# An Antibody Fv on the Tail Assembly Chaperone Protein: Reading the Interface One Substitution at a Time

Target, Tail assembly chaperone protein: MTKNLTLPSGKTATIRDGKGKDLLQAQIKAKNSEEIPYALIAELCEIEGQNLVYEDILEMDLSDVIALQAEISGKFPQSLTAKA

Starting antibody, heavy chain (HC) then light chain (LC), each numbered sequentially: VH: QVQLQQSDAELVKPGASVKISCKASGYTFTEYLMHWAKQKPEQGLEWIGYIDTKYGKAKYNEKFKGKATLTADKSSSTAYMQLNSLTSEDSAVYFCKRGYNGHWGQGTTLTVSS VL: DIQMTQSPASLSVSVGETVTITCRASENVDGEVAWYQQKQGKSPQLLVYAASNLGDGVPSRFSGSGSGTQYSLKINSLQSEDFGSYYCQHIYVDPLTFGGGTRLEIK

Predicted structure:
Amino acid sequence: MTKNLTLPSGKTATIRDGKGKDLLQAQIKAKNSEEIPYALIAELCEIEGQNLVYEDILEMDLSDVIALQAEISGKFPQSLTAKA
Amino acid sequence: QVQLQQSDAELVKPGASVKISCKASGYTFTEYLMHWAKQKPEQGLEWIGYIDTKYGKAKYNEKFKGKATLTADKSSSTAYMQLNSLTSEDSAVYFCKRGYNGHWGQGTTLTVSS
Amino acid sequence: DIQMTQSPASLSVSVGETVTITCRASENVDGEVAWYQQKQGKSPQLLVYAASNLGDGVPSRFSGSGSGTQYSLKINSLQSEDFGSYYCQHIYVDPLTFGGGTRLEIK
């Protein structure tokens, strides 16, 4: 299932439901365990149709990143955001 | 300063096809999807779908699959909608719209008349 | 598909009055509702996005509110230029459906 979320910047994010393979890809692409949550955002989200790499997330407005992180955390409570 | 300039009104016969253009300016074309909508006087507005202007992938409202084909040309900052097998039910004003909550083009009136 | 039921379909009011237009979504749309104004012969113009955010250049007499399945557009102190048609649209999930519209006329 895919849903849209308006970010604080006014841009629309499209967020899909994740699967275990998405977490695996985030773990592979992140440079360290601290960056896994950002890599997961990049796996699950598009901004106005643009796919992102996790480095792009690091350059986004903080309020947009927090909104995306909150949305994804709501889908995957505490254990899914921890180091796998 | 965002502007979406649509092609001129069309008068066509049933069974024909038409291609409506939407030329964008005042922003980076590939940064936003281009959405399309149909408006008939008595039936209001309907969402047709969008074209990913960066990668060329389209998504359609199921109602318009097979009727509409959405494309984009990055080099000219222009989105296109082709409507096939036209009938009088396709007579409407068609709009392009930048992104989900964006600016609208001026509209293109399509009249399908025998 | 999520349906947007907009009401009223039309109303006649005088300049200076306060107007409220509502949209009911058949399912939760989580605040992802836009409101548009369309004057005769013109394209729609964004008034409100994400339920309550005013679009650029939109007068403060317009406001949006709502959550879940219930959304409203309010126009305080109606001006002569506010007459026309109004539409809601949800952008929560595909297809991105519109309300049936509200025609706002001079009494």

All structures and binding outcomes here are computed; none has been measured.

## 1. LC Ile91

Problem: The starting antibody is the current lead. In its third light-chain loop, CDR-L3, Ile91 makes a hydrogen bond from its own backbone to target Asn4. The first candidate carries LC Ile91→Thr, which trades a greasy branched side chain for a smaller one with a hydroxyl. Choose one label for the substitution: beneficial, detrimental, or neutral.

Solution: Neutral, by prediction. The current lead stays as it is. Thr91 keeps the same backbone hydrogen bond to target Asn4. Since the backbone makes that bond, the swap of side chain probably matters little here.

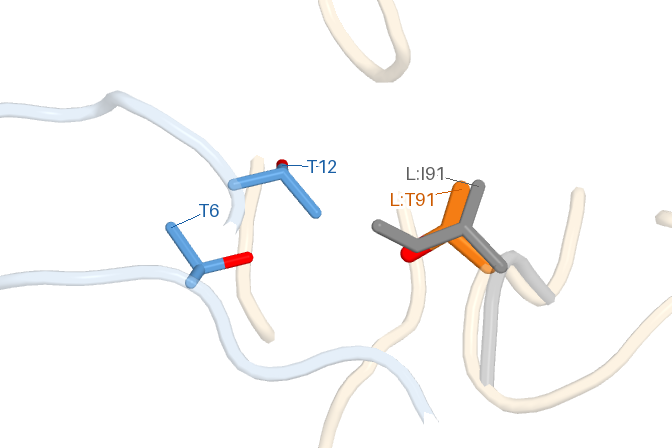
LC Ile91→Thr, with the old side chain in gray, the new one in orange, and target residues Thr6 and Thr12 in blue. Throughout, dashed lines are the polar contacts of just the one model drawn; a bond that most other predictions lack is treated as absent in the text.

## 2. HC Tyr100 and LC Tyr49

Problem: This candidate makes two substitutions at once. HC Tyr100→Ile falls in CDR-H3, where the tyrosine packs against target Asn4 and Thr12. LC Tyr49→Phe falls in the light-chain framework, where the tyrosine packs against target Thr6, and it removes only a hydroxyl. If the budget covers only variants that improve binding, does this pair qualify?

Solution: It doesn't; predicted binding goes down. The current lead is unchanged. The model settles on no reliable placement for either new side chain, so there are no new contacts to read. Ile100 gives up an aromatic ring that has both a flat face and a polar end, which may be the larger loss, but the pair was tried together and the blame cannot be divided.

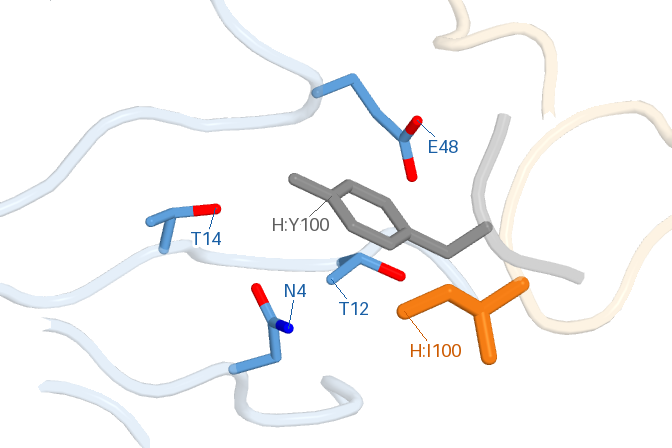
HC Tyr100→Ile, shown with target residues Asn4, Thr12, Thr14 and Glu48.

## 3. LC Glu32

Problem: Glu32, in CDR-L1, is busy in the current lead. It packs against target Asn4, Leu5 and Thr6, and its side chain hydrogen-bonds to both the backbone and the side chain of Thr6. The candidate carries LC Glu32→Asp, which keeps the negative charge but shortens the side chain by one carbon. What is the binding verdict?

Solution: Unfavorable: much weaker predicted binding. The current lead keeps its glutamate. Asp32 has no trustworthy modelled position, so its contacts are unknown. The likely reason is reach: the charge is still there, but the shorter side chain may not extend far enough to hold Thr6.

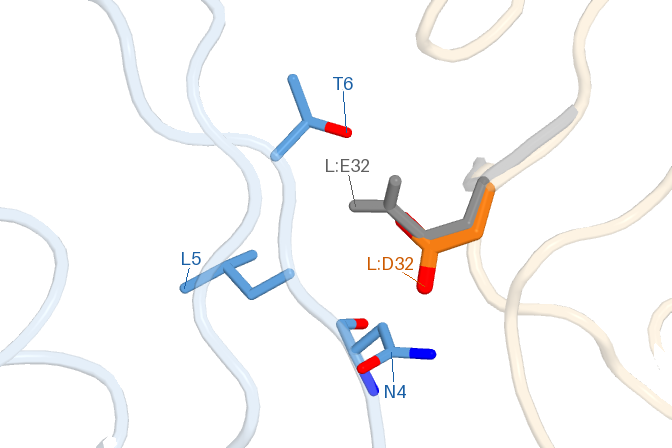
LC Glu32→Asp, laid onto the earlier design's pose, with target residues Asn4, Leu5 and Thr6.

## 4. HC Tyr100 and LC Tyr92

Problem: Two substitutions come together again. HC Tyr100→Asn replaces the CDR-H3 ring that packs against target Asn4 and Thr12. LC Tyr92→Asp replaces a CDR-L3 ring that packs against target Lys3, at a position whose backbone also hydrogen-bonds with the backbone of Asn4. Suppose both were present. Would this become a poorer binder of the target?

Solution: Yes, a much poorer one, by prediction. The current lead is still the starting antibody. Neither new residue can be placed with confidence. Two aromatic rings disappear at once, so lost packing is a reasonable suspect, though nothing here shows which ring matters more.

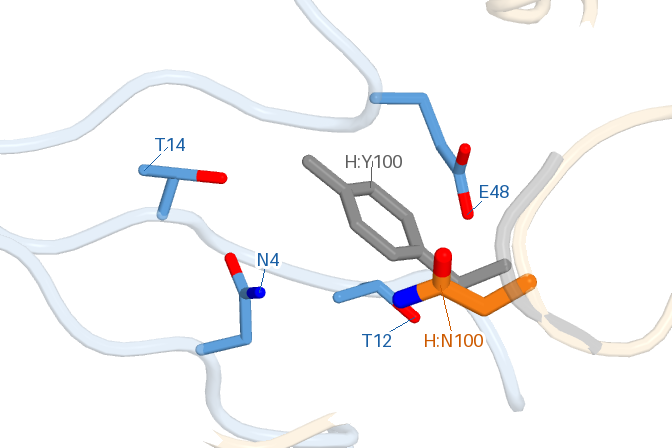
HC Tyr100→Asn, laid onto the earlier design's pose, with target residues Asn4, Thr12, Thr14 and Glu48.

## 5. HC Tyr55

Problem: Tyr55 sits in CDR-H2 and has no steady contact with the target in the current lead. The candidate carries HC Tyr55→Lys, exchanging an aromatic ring for a long, flexible, positively charged chain. Is the substitution beneficial, detrimental, or neutral?

Solution: Beneficial, by prediction. This candidate becomes the current lead, and Lys55 is carried forward. Its side chain now hydrogen-bonds to the backbone of target Gly49 and to Asn51. A long polar chain probably suits this polar loop better than a ring that was finding nothing to hold.

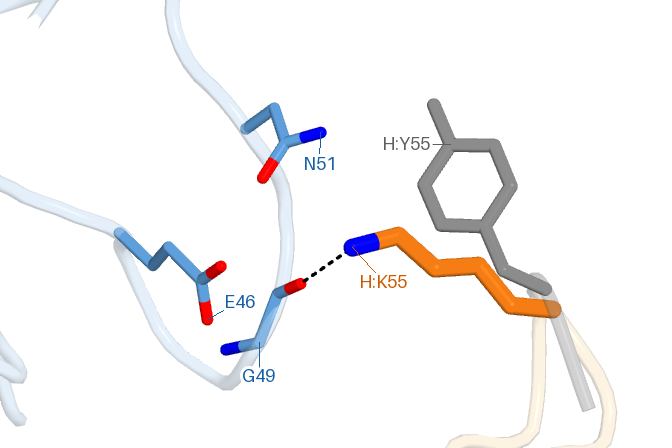
HC Tyr55→Lys, shown with target residues Glu46, Gly49 and Asn51.

## 6. HC Asp52

Problem: Asp52, also in CDR-H2, only grazes target Gly49. The candidate carries HC Asp52→His, so a short acidic side chain gives way to a larger polar ring. With money only for improvements, is this one worth buying?

Solution: No; predicted binding goes down. Asp52 stays in the current lead. The histidine does gain local contacts, packing against Gly49 and hydrogen-bonding to its backbone. Elsewhere, however, HC Leu33 loses its packing on target Glu48, and HC Asn101 loses a hydrogen bond to Thr6. The bulk of the ring may disturb its neighbors, at a cost greater than the local gain.

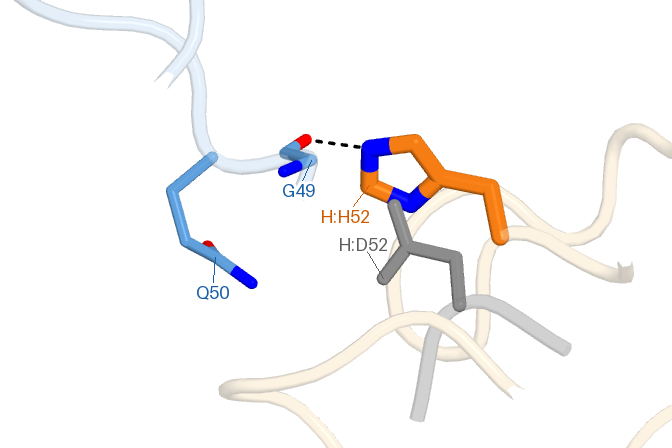
HC Asp52→His, shown with target residues Gly49 and Gln50.

## 7. HC Asp52 and LC Gly55

Problem: The same heavy-chain position returns with a different side chain and a partner. HC Asp52→Gln puts a longer, uncharged amide where the aspartate only grazes target Gly49. LC Gly55→Ala adds a single methyl group in CDR-L2, at a residue with no steady target contact. What is the verdict on the pair?

Solution: Favorable: stronger predicted binding. Both substitutions enter the current lead, beside Lys55. Gln52 hydrogen-bonds to the backbone of Gly49, while Ala55 still has no steady contact with the target. Gln may reach the loop without the bulk of a histidine ring. That accounts for the visible change, but the two substitutions were never separated, so a contribution from Ala55 remains possible.

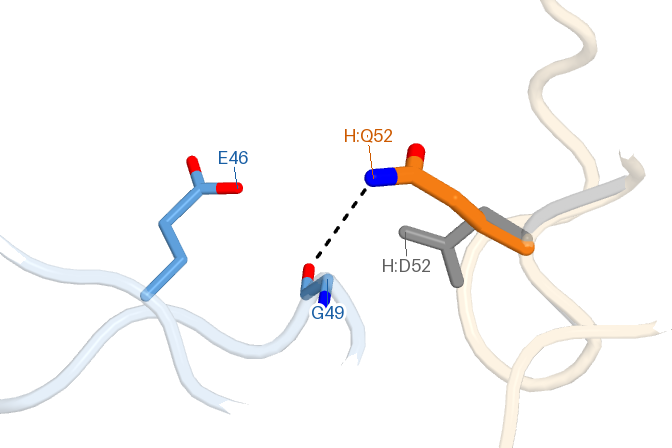
HC Asp52→Gln, shown with target residues Glu46 and Gly49.

## 8. HC Lys54

Problem: Next to Lys55 in CDR-H2, Lys54 packs against target Gln50. The candidate carries HC Lys54→Asn, giving up length and positive charge for a short amide. Suppose it were present. Would the antibody become a poorer binder?

Solution: No, about as good as before, by prediction. The current lead keeps Lys54. Asn54 hydrogen-bonds to the backbone of Gly49 and to Gln50, but the salt bridge between HC Glu31 and target Lys11 disappears. The gains and the loss may roughly cancel.

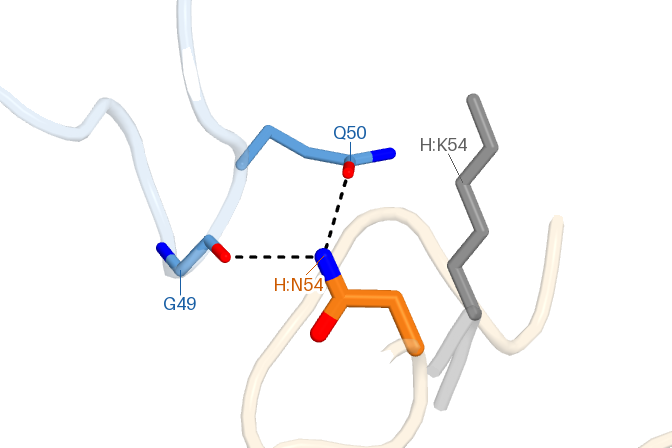
HC Lys54→Asn, shown with target residues Gly49 and Gln50.

## 9. HC Leu33

Problem: Leu33, in CDR-H1, packs against target Glu48 and Gly49. The candidate carries HC Leu33→His, placing a polar ring where a greasy side chain sits. Choose a label: beneficial, detrimental, or neutral.

Solution: Detrimental, by prediction. Leu33 remains in the current lead. On paper the histidine looks well connected: it still packs against both residues, it hydrogen-bonds to their backbones, and HC Tyr100 gains packing on Glu48. The contacts therefore do not explain the drop. One possibility is that burying a polar ring here costs more than its new bonds return.

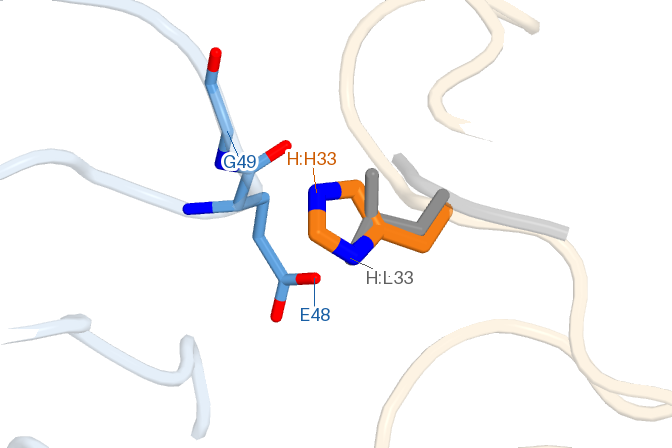
HC Leu33→His, shown with target residues Glu48 and Gly49.

## 10. LC Val93

Problem: At the edge of CDR-L3, Val93 packs against target Lys3. The candidate carries LC Val93→Thr, which is nearly the same size but swaps a methyl for a hydroxyl. Does it earn a place in a budget reserved for better binders?

Solution: It doesn't; predicted binding is flat. Val93 stays in the current lead. Thr93 loses the packing on Lys3 and only brushes Thr2 and Asn4. The packing at this edge probably contributes little.

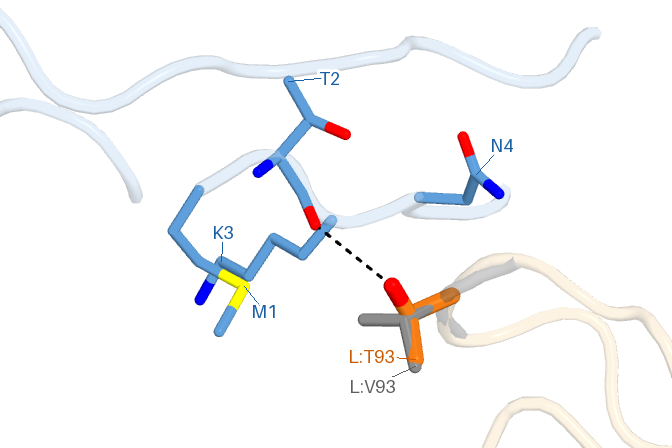
LC Val93→Thr, shown with target residues Met1, Thr2, Lys3 and Asn4.

## 11. LC Val93 again

Problem: The same valine, still packing against target Lys3, is now made larger instead of more polar. The candidate carries LC Val93→Ile, which adds one carbon. What is the binding verdict?

Solution: Indifferent: no real change in predicted binding. The current lead keeps its valine. Ile93 packs against Lys3 just as Val93 does. The extra carbon makes no new target contact, which fits the flat result.

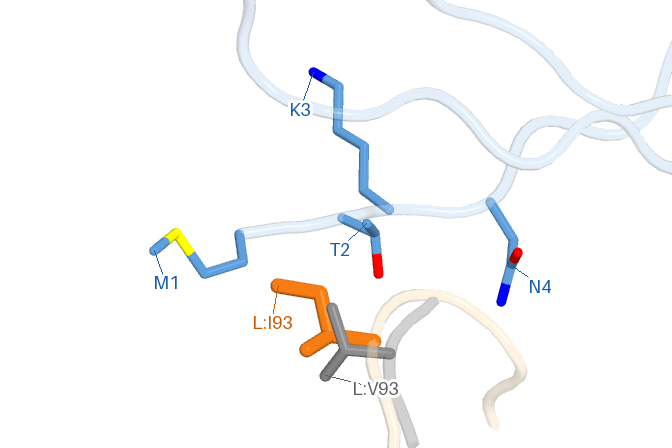
LC Val93→Ile, shown with target residues Met1, Thr2, Lys3 and Asn4.

## 12. HC Tyr32

Problem: Tyr32, in CDR-H1, packs against target Lys11 and Glu48. The candidate carries HC Tyr32→Asn, replacing a large ring with a small amide. With this substitution in place, would the antibody bind the target less well?

Solution: No, about as well as before, by prediction. Tyr32 stays in the current lead. Asn32 hydrogen-bonds to Glu48, but the salt bridge from HC Glu31 to Lys11 and the hydrogen bond from HC Asn101 to Thr6 are both lost. The new polar contact may offset those losses, although the contacts alone do not prove it.

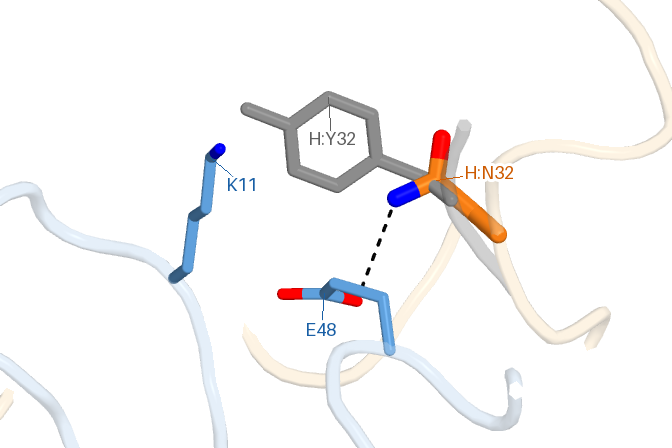
HC Tyr32→Asn, shown with target residues Lys11 and Glu48.

## 13. LC Tyr49

Problem: Tyr49, the framework residue that packs against target Thr6, is now tested alone. The candidate carries LC Tyr49→Ala, which strips the side chain back to a methyl group. Beneficial, detrimental, or neutral?

Solution: Neutral, by prediction. The current lead keeps Tyr49. Ala49 has no steady contact with the target, so the packing on Thr6 is gone at no visible cost. That contact is probably a minor one.

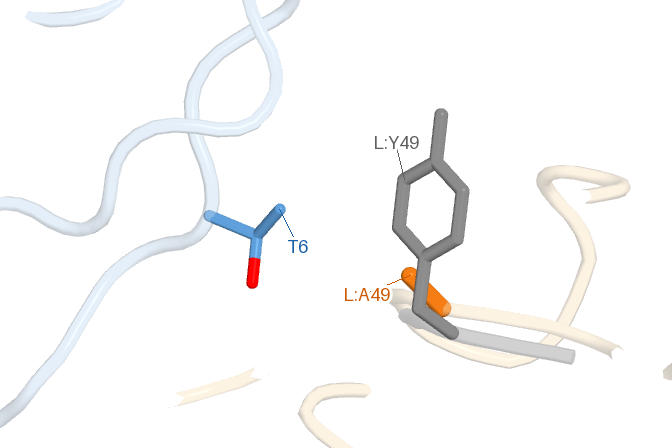
LC Tyr49→Ala, shown with target residue Thr6.

## 14. LC Glu32 again

Problem: Glu32 still packs against target Asn4, Leu5 and Thr6 and hydrogen-bonds to the backbone and side chain of Thr6. The candidate carries LC Glu32→Asn, which is both shorter and uncharged. Would it qualify for a budget that pays only for improvement?

Solution: It doesn't; predicted binding falls sharply. Glu32 stays in the current lead. Asn32 manages one hydrogen bond, to the backbone of Asn4, and the whole set of contacts with Thr6 is lost. The HC Glu31 salt bridge to Lys11 and the HC Asn101 hydrogen bond to Thr6 go too. As with aspartate, the shorter side chain probably cannot replace what glutamate does.

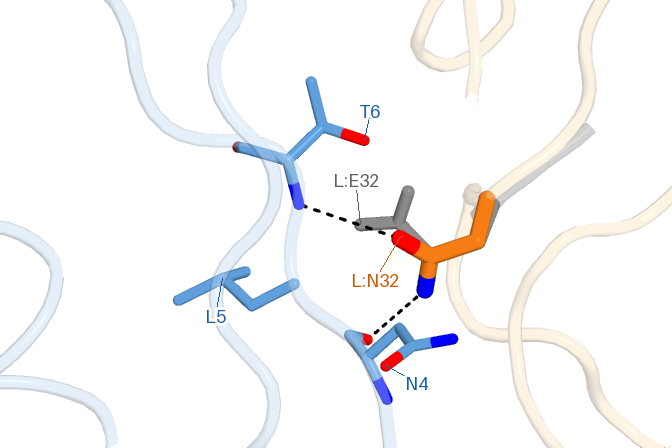
LC Glu32→Asn, shown with target residues Asn4, Leu5 and Thr6.

## 15. HC Leu33 again

Problem: Leu33 packs against target Glu48 and Gly49. This candidate carries HC Leu33→Ala, which keeps the position nonpolar but removes most of the side chain. What is the verdict?

Solution: Favorable: stronger predicted binding. Ala33 joins Lys55, Gln52 and LC Ala55 in the current lead. The backbone of Ala33 now hydrogen-bonds with the backbone of Glu48 and also to Gln50. Nearby, HC Tyr50 packs against Gly49, and HC Thr53 bonds to Gln50 through both backbone and side chain. The hydrogen bonds from Lys55 to Asn51 and from HC Asn101 to Thr6 are lost. A smaller side chain probably lets the heavy chain sit closer to this loop.

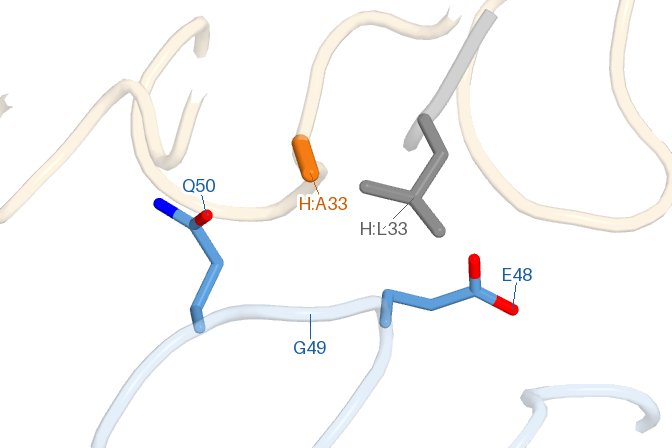
HC Leu33→Ala, shown with target residues Glu48, Gly49 and Gln50.

## 16. LC Tyr49 again

Problem: Tyr49 still packs against target Thr6. The candidate carries LC Tyr49→Gln, a flexible amide in place of the ring. Would this make the antibody a poorer binder?

Solution: No, about as good as before, by prediction. The current lead keeps Tyr49. Gln49 hydrogen-bonds to the backbone of target Gly10 in place of the packing on Thr6. One modest contact seems to replace another.

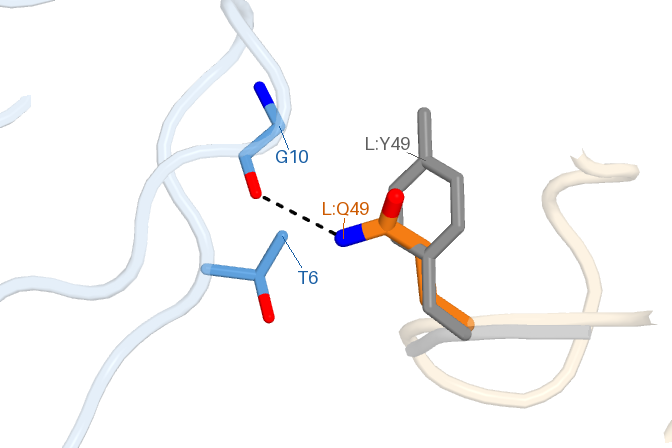
LC Tyr49→Gln, shown with target residues Thr6 and Gly10.

## The final design

The best design overall is the lead from candidate 15, with HC Leu33→Ala, Asp52→Gln and Tyr55→Lys, and LC Gly55→Ala. It is predicted to bind far better than the starting antibody.

Final antibody, HC then LC: VH: QVQLQQSDAELVKPGASVKISCKASGYTFTEYAMHWAKQKPEQGLEWIGYIQTKKGKAKYNEKFKGKATLTADKSSSTAYMQLNSLTSEDSAVYFCKRGYNGHWGQGTTLTVSS VL: DIQMTQSPASLSVSVGETVTITCRASENVDGEVAWYQQKQGKSPQLLVYAASNLADGVPSRFSGSGSGTQYSLKINSLQSEDFGSYYCQHIYVDPLTFGGGTRLEIK

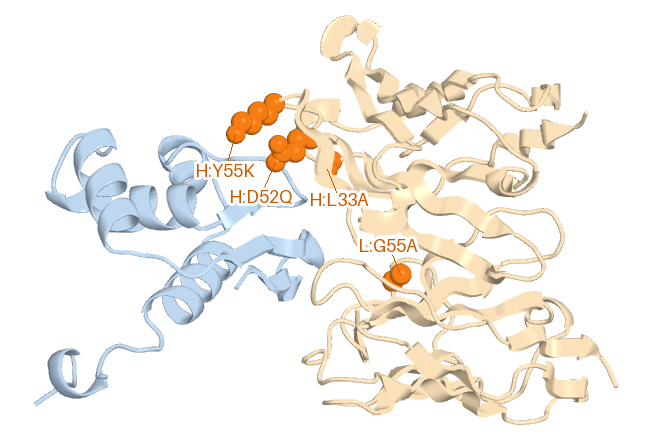
The whole final complex, with the target in pale blue, the binder in pale orange, and the side chains that differ from the start as orange spheres.

## What this target wants from a binder

The predictions favor a binder that grips two regions: the strand around target Asn4 and Thr6, and the loop from Glu48 to Asn51.

On the strand, LC position 32 asks for glutamate. Aspartate keeps the charge and asparagine does not, yet both are predicted to be far worse, so length appears essential. Aromatic rings at HC Tyr100 and LC Tyr92 look worth keeping, but with doubt, because each was changed only alongside another residue.

On the loop, the heavy chain does best with a small nonpolar residue at position 33, where alanine is favored over leucine and histidine is disfavored. Position 52 seems to prefer a flexible, uncharged amide to a histidine ring, though glutamine arrived together with LC Ala55. Position 55 favors lysine over tyrosine. In the final model, HC Lys54 and Lys59 also form salt bridges with target Asp56 and Glu46, which suits the acidic residues there; asparagine at 54 was nevertheless neutral in an earlier lead, and position 59 was never tested.

LC positions 49, 91 and 93 and HC position 32 tolerate the single changes tried, so they offer freedom more than gain. The main things to avoid are shortening LC Glu32 and putting a histidine ring at HC 33 or 52. A new hydrogen bond is not enough by itself: both histidines gain one and are still predicted to bind less well.